Side-chain edits in a minibinder against a winged helix DNA-binding domain

The binder covers a mostly helical surface on a winged helix DNA-binding domain-containing protein from Eubacteriales. Leucines, isoleucines and methionines make up much of this patch, with histidines and charged residues among them. The 92-residue minibinder lays its first helix across it, joined by the end of its second helix and the following loop.

Target sequence: MAERNEMDISIDKFIHEPARLLILAHLATKEASEVSFNDLKSALDMTAGNLSVQLRNLEEVGYIKVDKAIEKRKTVTRVSMKPQGYEAFMQYLDNMEKIIRTIKD

Starting binder: NDDEEDSEEDKKKKKKRELKEELLSQTVLIIMYVFRVFMRRLEEALAKGASDEKIEKIVRGYLAFVKKMKKKFPEKSEILKNLKKIFLKKAQ

Structure prediction before any mutation:
Amino acid sequence: MAERNEMDISIDKFIHEPARLLILAHLATKEASEVSFNDLKSALDMTAGNLSVQLRNLEEVGYIKVDKAIEKRKTVTRVSMKPQGYEAFMQYLDNMEKIIRTIKD
Amino acid sequence: NDDEEDSEEDKKKKKKRELKEELLSQTVLIIMYVFRVFMRRLEEALAKGASDEKIEKIVRGYLAFVKKMKKKFPEKSEILKNLKKIFLKKAQ
């Protein structure tokens, strides 16, 4: 007899956090291309401190690449999506779709 | 008594409904954000007098996003259709 198991469909709570979600959504529009810290900050309407924390968190889990350089006495920070991050974001969207379809009104 | 208390089953059902509503709201959040990103790129390119090739690349990028989101979230097809109309009108 086949085992009776309910399918487990879960949302990645790390990606579900609105600030990280929109950072990943933004980077997905750029594929592998870089985006500056200032462009992200402006588009997301975030403080620099909060954005810095979120980018650090995303970098630590391997979803994004953060490149910092000093150019003409200024720190220039550029951000890009890594393949692992894109895959995780797409899986998050797939899981959202599945959960929405499973929960009836 | 007509309203004694919520069961654990009712609390679980309420949590699932709240989750679905939250996920639908997050879907709208993504849709609106990406629309704004592409609209800004389009507007900046038009203001700079960008080539037809550059404008077409921006438009193709947005249309690809719309197509993908309509497939994943058919419940949001109307908002995606309306935003696409606004976007294409600006691109003309």
């Amino acid at each position: 007899m086949a085992e009776r198991n309910e399918m487990d469909i879960s949302i990645d709570k790390f990606i579900h956090e609105p600030a990280r979600l929109l950072i990943l959504a933004h980077l997905a529009t750029k594929e592998a291309s870089e985006v500056s810290f200032n462009d992200l900050k402006s588009a997301l309407d975030m403080t620099a401190g909060n954005l810095s924390v979120q980018l650090r968190n995303l970098e630590e889990v391997g979803y994004i690449k953060v490149d910092k350089a000093i150019e003409k006495r200024k720190t220039v920070t550029r951000v890009s999506m890594k393949p692992q991050g894109y895959e995780a974001f797409m899986q998050y969207l797939d899981n959202m779709e599945k959960i929405i379809r499973t929960i009836k009104d | 008594n007509d309203d004694e208390e919520d069961s654990e089953e009712d609390k679980k059902k309420k949590k699932k409904r709240e989750l679905k509503e939250e996920l639908l709201s997050q879907t709208v959040l993504i849709i609106m954000y990406v629309f704004r990103v592409f609209m800004r790129r389009l507007e900046e390119a038009l203001a700079k007098g960008a080539s037809d090739e550059k404008i077409e690349k921006i438009v193709r990028g947005y249309l690809a996003f719309v197509k993908k989101m309509k497939k994943k979230f058919p419940e949001k097809s109307e908002i995606l259709k309306n935003l696409k109309k606004i976007f294409l009108k600006k691109a003309q």

All structures and binding effects here come from computation, and none is measured. Each step edits the template, the best design so far, and is compared with it. Edited residues always belong to the binder.

1. Leu24→Val/Gln26→Met. Leu24 rests on target Ile100, while Gln26 lies against target His16 and Leu21 and hydrogen-bonds to the His16 backbone. Predicted binding is essentially unchanged, and the starting design remains the template. Val24 still reaches Ile100, and Met26 gives up the hydrogen bond but adds target Pro18, perhaps an even trade.

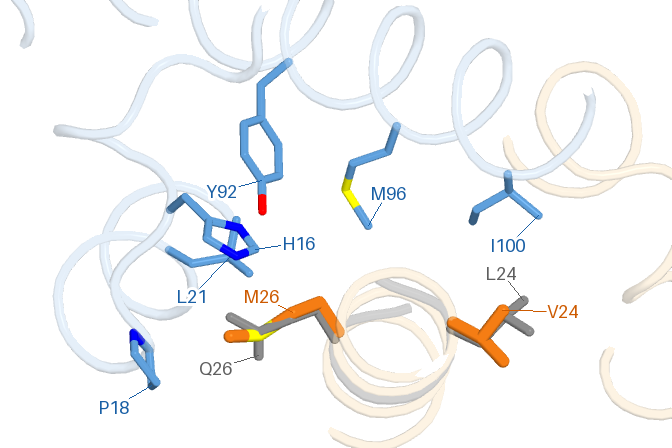
Leu24→Val/Gln26→Met near target His16, Pro18, Leu21 and Ile100, with old side chains gray, new ones orange and target residues blue. The close-ups each come from a single predicted structure, whose polar contacts are dashed; only those that persist from model to model count as bonds in the text.

2. Lys20→Met/Ile30→Tyr. Lys20 lies along target Ile100 and Ile103, hydrogen-bonds to the Ile103 backbone and forms a salt bridge with target Asp105. Ile30 meets target Leu21. The modelled interaction gets much weaker. No reliable placement of the binder emerges, so neither the lost charge nor the added ring can be singled out.

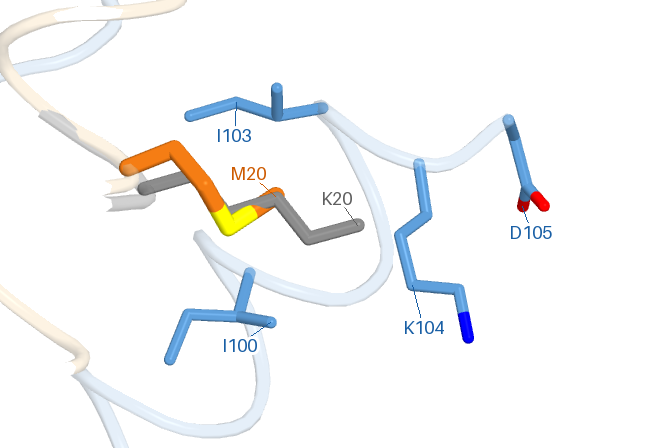
Lys20→Met with target Ile100, Ile103, Lys104 and Asp105.

3. Leu19→Ile/Val37→Ala. Leu19 sits against target Ile99, and Val37 against target His26. Predicted binding is sharply reduced. Both replacements only graze the target, and binder Tyr33 loses target Ala43. Earlier branching at 19 and a shorter side chain at 37 probably loosen the helix's fit.

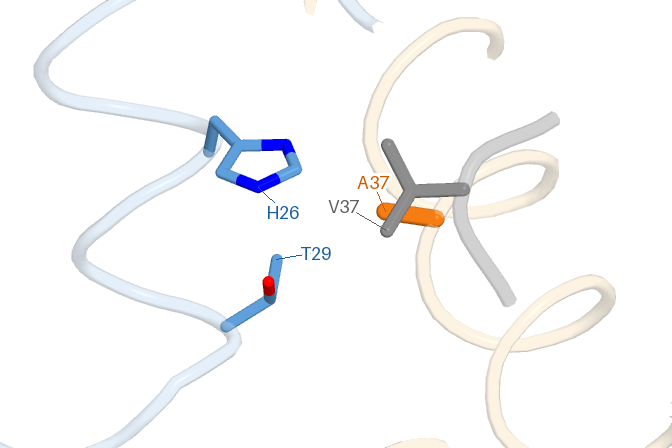
Val37→Ala beside target His26 and Thr29.

4. Ile30→Tyr/Phe73→Thr. Ile30 contacts target Leu21, and Phe73, in the loop, covers target Met96, Glu97 and Ile100. The modelled interaction is far weaker, and the binder's position is uncertain. Threonine is probably too small to replace the ring's nonpolar surface, although Tyr30 may also contribute.

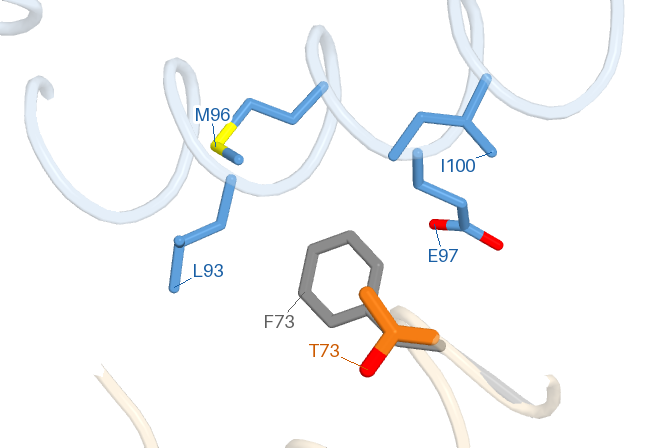
Phe73→Thr, with the variant laid onto the earlier design's pose, near target Leu93, Met96, Glu97 and Ile100.

5. Gln26→Ala/Phe38→Tyr. Gln26 has its backbone hydrogen bond and packing at target His16 and also touches Leu21; Phe38 leans on target Thr29. Predicted binding is improved, and this design becomes the template. Ala26 makes only faint contacts, while Tyr38 stays on Thr29. The glutamine's hydrogen bond appears dispensable, but the contacts do not explain the gain.

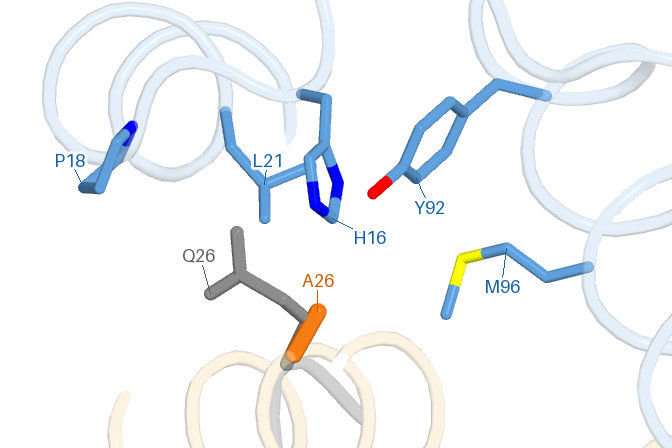
Gln26→Ala among target His16, Pro18, Leu21, Tyr92 and Met96.

6. Leu29→Tyr/Glu75→Gly. Leu29 presses on target Leu22, and Glu75 just brushes target Ile100. The modelled interaction gets weaker. Tyr29 keeps Leu22 and Gly75 has no lasting contact. Binder Tyr38 and Lys68 gain hydrogen bonds, but binder Tyr33 loses target Ala43 and binder Lys72 stops packing against target Glu97. The larger ring or a more flexible loop may unsettle these neighbours.

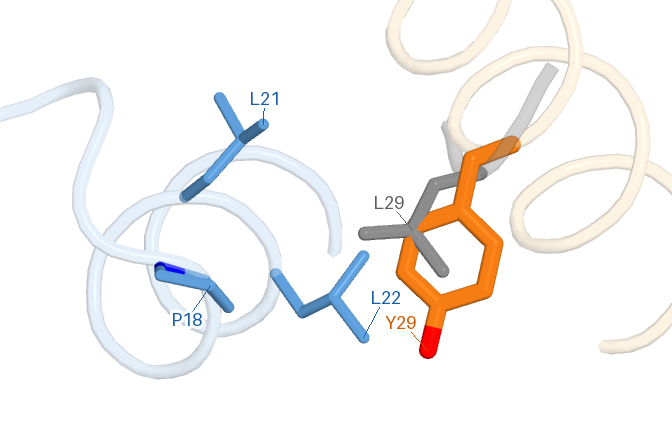
Leu29→Tyr near target Pro18, Leu21 and Leu22.

7. Lys16→Gln/Ala26→Tyr. Lys16 rests on target Ile103, and Ala26 is only just within reach of target His16, Leu21, Tyr92 and Met96. The modelled interaction gets stronger, and both edits join the template. Gln16 keeps Ile103, while Tyr26 fits against target His16, Pro18 and Leu21. A ring filling the space that alanine leaves is a plausible reason, though the two edits are not tested apart.

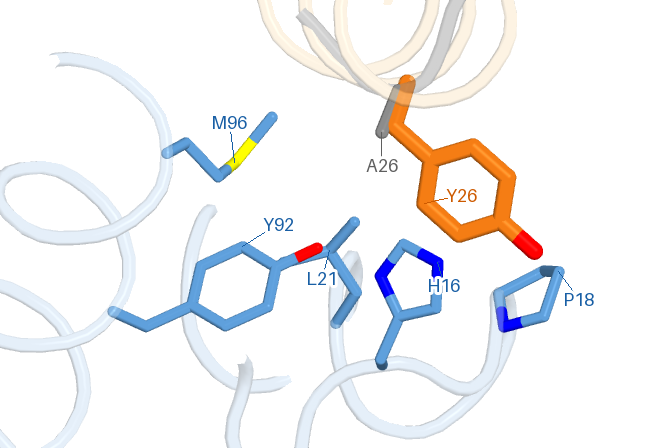
Ala26→Tyr among target His16, Pro18, Leu21, Tyr92 and Met96.

8. Lys20→Tyr/Tyr26→Phe. Lys20 combines packing on target Ile100 and Ile103 with its hydrogen bond and Asp105 salt bridge; Tyr26 covers target His16, Pro18 and Leu21. Predicted binding is reduced. Both new rings keep the same packing partners, but Tyr20 makes neither polar link. That is the likelier cost, though the missing hydroxyl at 26 could matter too.

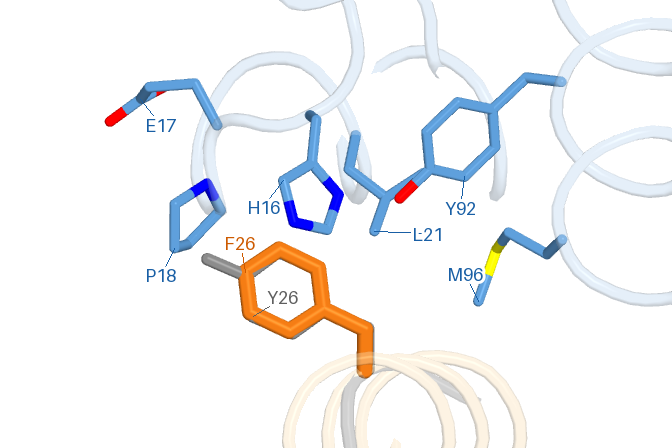
Tyr26→Phe with target His16, Glu17, Pro18, Leu21, Tyr92 and Met96.

9. Tyr26→Met/Tyr33→Leu. Tyr26 occupies the patch around target Pro18. Tyr33 spans target Leu22, His26, Ala43 and Leu44 and hydrogen-bonds to that histidine. Predicted binding is greatly reduced. The binder adopts a different pose, with Leu33 on target Leu93 and Met96 and Met26 lacking a stable partner. Since methionine at 26 is tolerated in step 1, losing Tyr33 is the more probable cause.

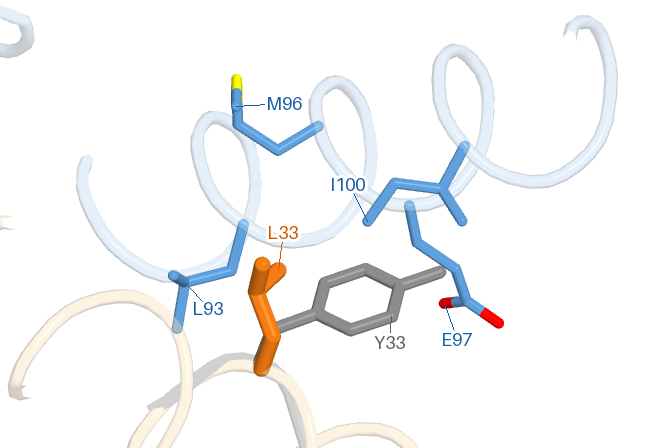
Tyr33→Leu, with the old binder laid onto the new pose, near target Leu93, Met96, Glu97 and Ile100.

10. Leu23→Asp/Arg40→Tyr. Leu23 nestles among target Ile11, Met96, Ile99 and Ile100, whereas Arg40 skims target Ser42 and Ala43. The modelled interaction weakens severely, leaving no dependable pose. Burying a carboxylate among nonpolar side chains is costly, so Asp23 is the main suspect, with the effect of Tyr40 unknown.

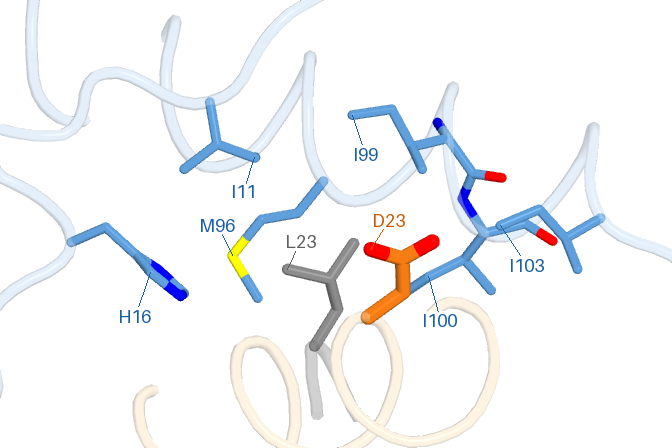
Leu23→Asp, with the variant laid onto the earlier design's pose, among target Ile11, His16, Met96, Ile99, Ile100 and Ile103.

11. Arg41→Gln/Glu75→Lys. Arg41 hydrogen-bonds to target Thr29, including its backbone, and lies against target Lys30 despite their like charges. Glu75 grazes target Ile100. Predicted binding is reduced. Gln41 hardly reaches its former partners, and Lys75 finds no steady one. Despite new contacts elsewhere, binder Lys72 loses its salt bridge to target Glu97, and binder Phe73 loses Ile100. These losses apparently outweigh any relief of charge repulsion.

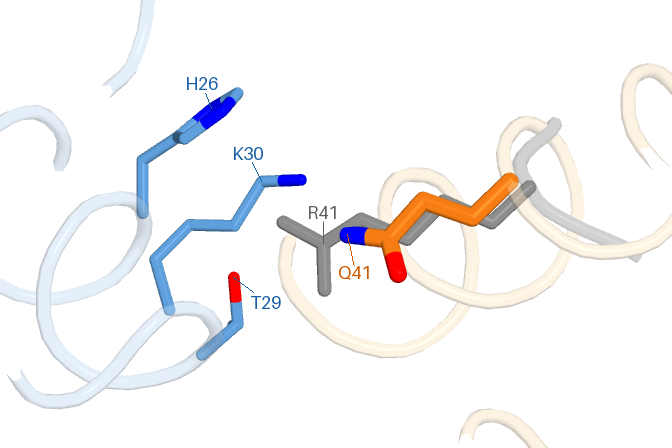
Arg41→Gln beside target His26, Thr29 and Lys30.

12. Lys20→Glu/Glu22→Asp. Lys20 ties down the target's tail at Ile103 and Asp105, and Glu22 hydrogen-bonds to target His16. The modelled interaction gets weaker. Glu20 keeps its packing on Ile103 and pairs with target Lys104 instead, while Asp22 falls out of regular contact. The new salt bridge seems not to repay the lost hydrogen bonds, Asp105 pairing and Ile100 packing.

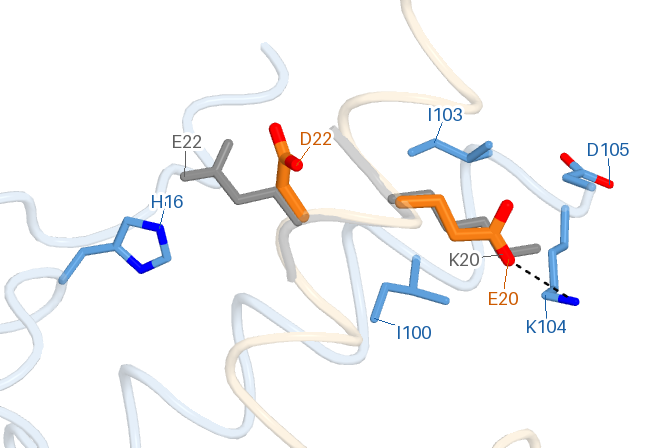
Lys20→Glu/Glu22→Asp with target His16, Ile100, Ile103, Lys104 and Asp105.

13. Leu23→Ile/Leu29→Tyr. Leu23 fills the nonpolar cluster of target Ile11, Met96, Ile99 and Ile100, and Leu29 meets target Leu22. Predicted binding is reduced. Ile23 retains those partners, but Tyr29 only skims Leu22. Binder Thr27 and Ile30 gain target Met96, while binder Lys72 parts from target Glu97. Together with step 6, this suggests that tyrosine suits position 29 poorly, though it is never tested alone.

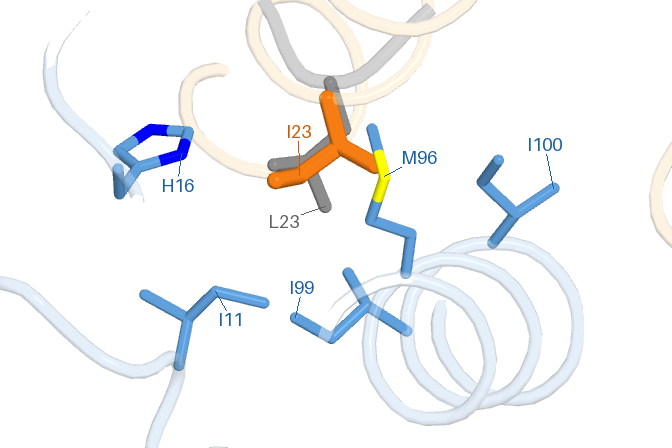
Leu23→Ile among target Ile11, His16, Met96, Ile99 and Ile100.

14. Arg17→Met/Glu22→Ser. Arg17 lightly touches target Ile103, and Glu22 holds its hydrogen bond to target His16. Predicted binding stays about the same, so the template is kept. Met17 settles against target Asp105, and Ser22 has no persistent contact. Either the His16 bond is worth little or the methionine offsets its loss.

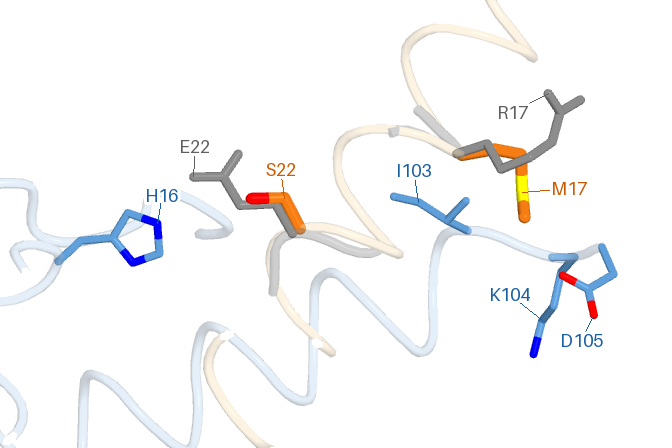
Arg17→Met/Glu22→Ser near target His16, Ile103, Lys104 and Asp105.

15. Tyr26→Gln/Tyr38→Leu. Tyr26 lies over target His16, Pro18 and Leu21, and Tyr38 over target Thr29. The modelled interaction gets weaker. Gln26 recovers its hydrogen bond to the His16 backbone but no longer packs against Pro18 or Leu21, and Leu38 scarcely reaches Thr29. The broad faces of the two rings probably offer more than the regained bond does.

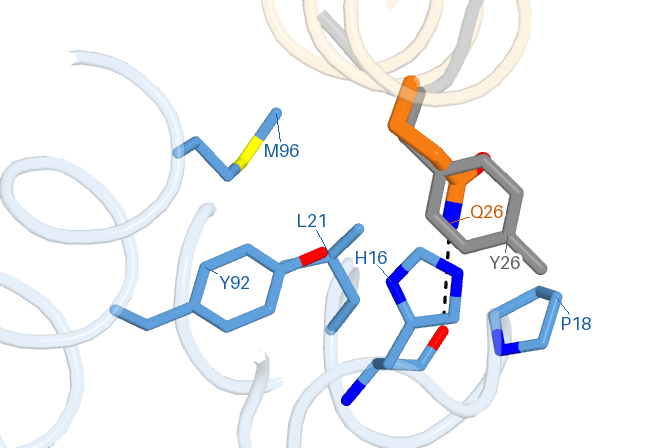
Tyr26→Gln among target His16, Pro18, Leu21, Tyr92 and Met96.

16. Ile30→Phe/Arg36→Tyr. Ile30 rests on target Leu21, and Arg36 makes marginal contact with target Ala43. Predicted binding is reduced. Tyr36 packs against Ala43 and hydrogen-bonds to its backbone. Phe30 exchanges Leu21 for target Ala25, Phe89 and Leu93, and binder Lys72 loses Leu93. The ring may crowd the site, so that added contacts come with a poorer fit.

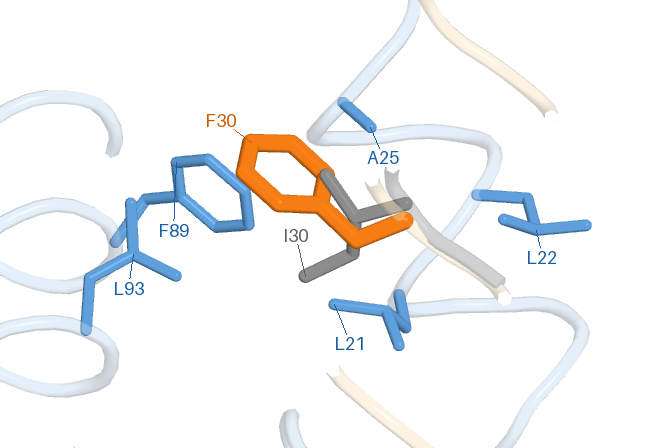
Ile30→Phe with target Leu21, Leu22, Ala25, Phe89 and Leu93.

17. Glu22→Asp/Ile30→Tyr. Glu22 hydrogen-bonds to target His16, and Ile30 sits on target Leu21. The modelled interaction gets weaker. Asp22 only brushes His16, while Tyr30 reaches target Ala25, Phe89 and Leu93, and binder Lys72 again loses Leu93. The resemblance to step 16 points to ring bulk as a cost. Because Tyr30 allows a pose here, the accompanying edits may well contribute to the larger drops in steps 2 and 4.

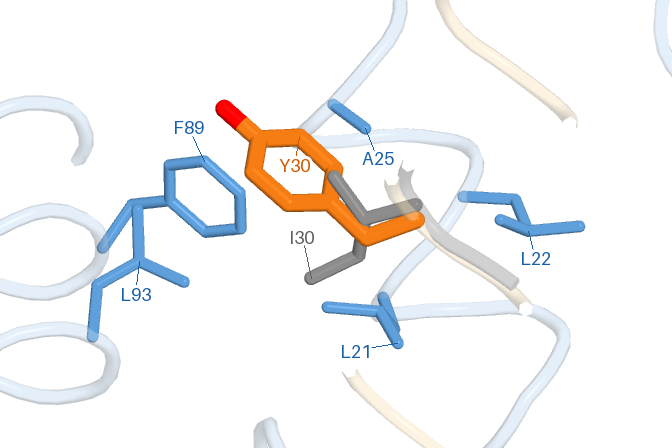
Ile30→Tyr with target Leu21, Leu22, Ala25, Phe89 and Leu93.

The best design overall is the template from step 7, which differs from the start by Lys16→Gln/Gln26→Tyr/Phe38→Tyr. Its predicted binding is greatly improved over the start, and its interface is modelled with confidence.

Final binder: NDDEEDSEEDKKKKKQRELKEELLSYTVLIIMYVFRVYMRRLEEALAKGASDEKIEKIVRGYLAFVKKMKKKFPEKSEILKNLKKIFLKKAQ

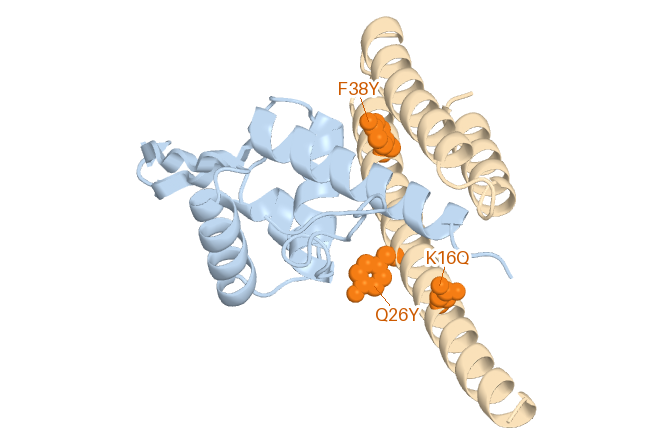
The whole final complex, with the target pale blue, the binder pale orange and the side chains that differ from the start as orange spheres.

Although paired edits leave each residue's share uncertain, the predictions favor a close-fitting nonpolar face on the binder's first helix. Leu23 suits the cluster of target Ile11, Met96, Ile99 and Ile100, supported by binder Leu19 and the loop's Phe73. Aliphatic Leu29 and Ile30 suit target Leu22 and Leu21. Tyrosine is favored at binder position 26, over target His16, Pro18 and Leu21; at 33, where it both packs and hydrogen-bonds to target His26; and at 38, on target Thr29, with binder Val37 close by.

At the edges, the predictions favor long, positive side chains: binder Lys20 for the target's Ile103 backbone and Asp105, Arg41 for target Thr29, and Lys72 for target Asp94 and Glu97. Binder positions 16, 17, 22 and 24 appear to allow some variation. The predictions weigh against a charge at 23, rings at 29 or 30, smaller side chains at 33, 37 or 73, and giving up the lysine at 20.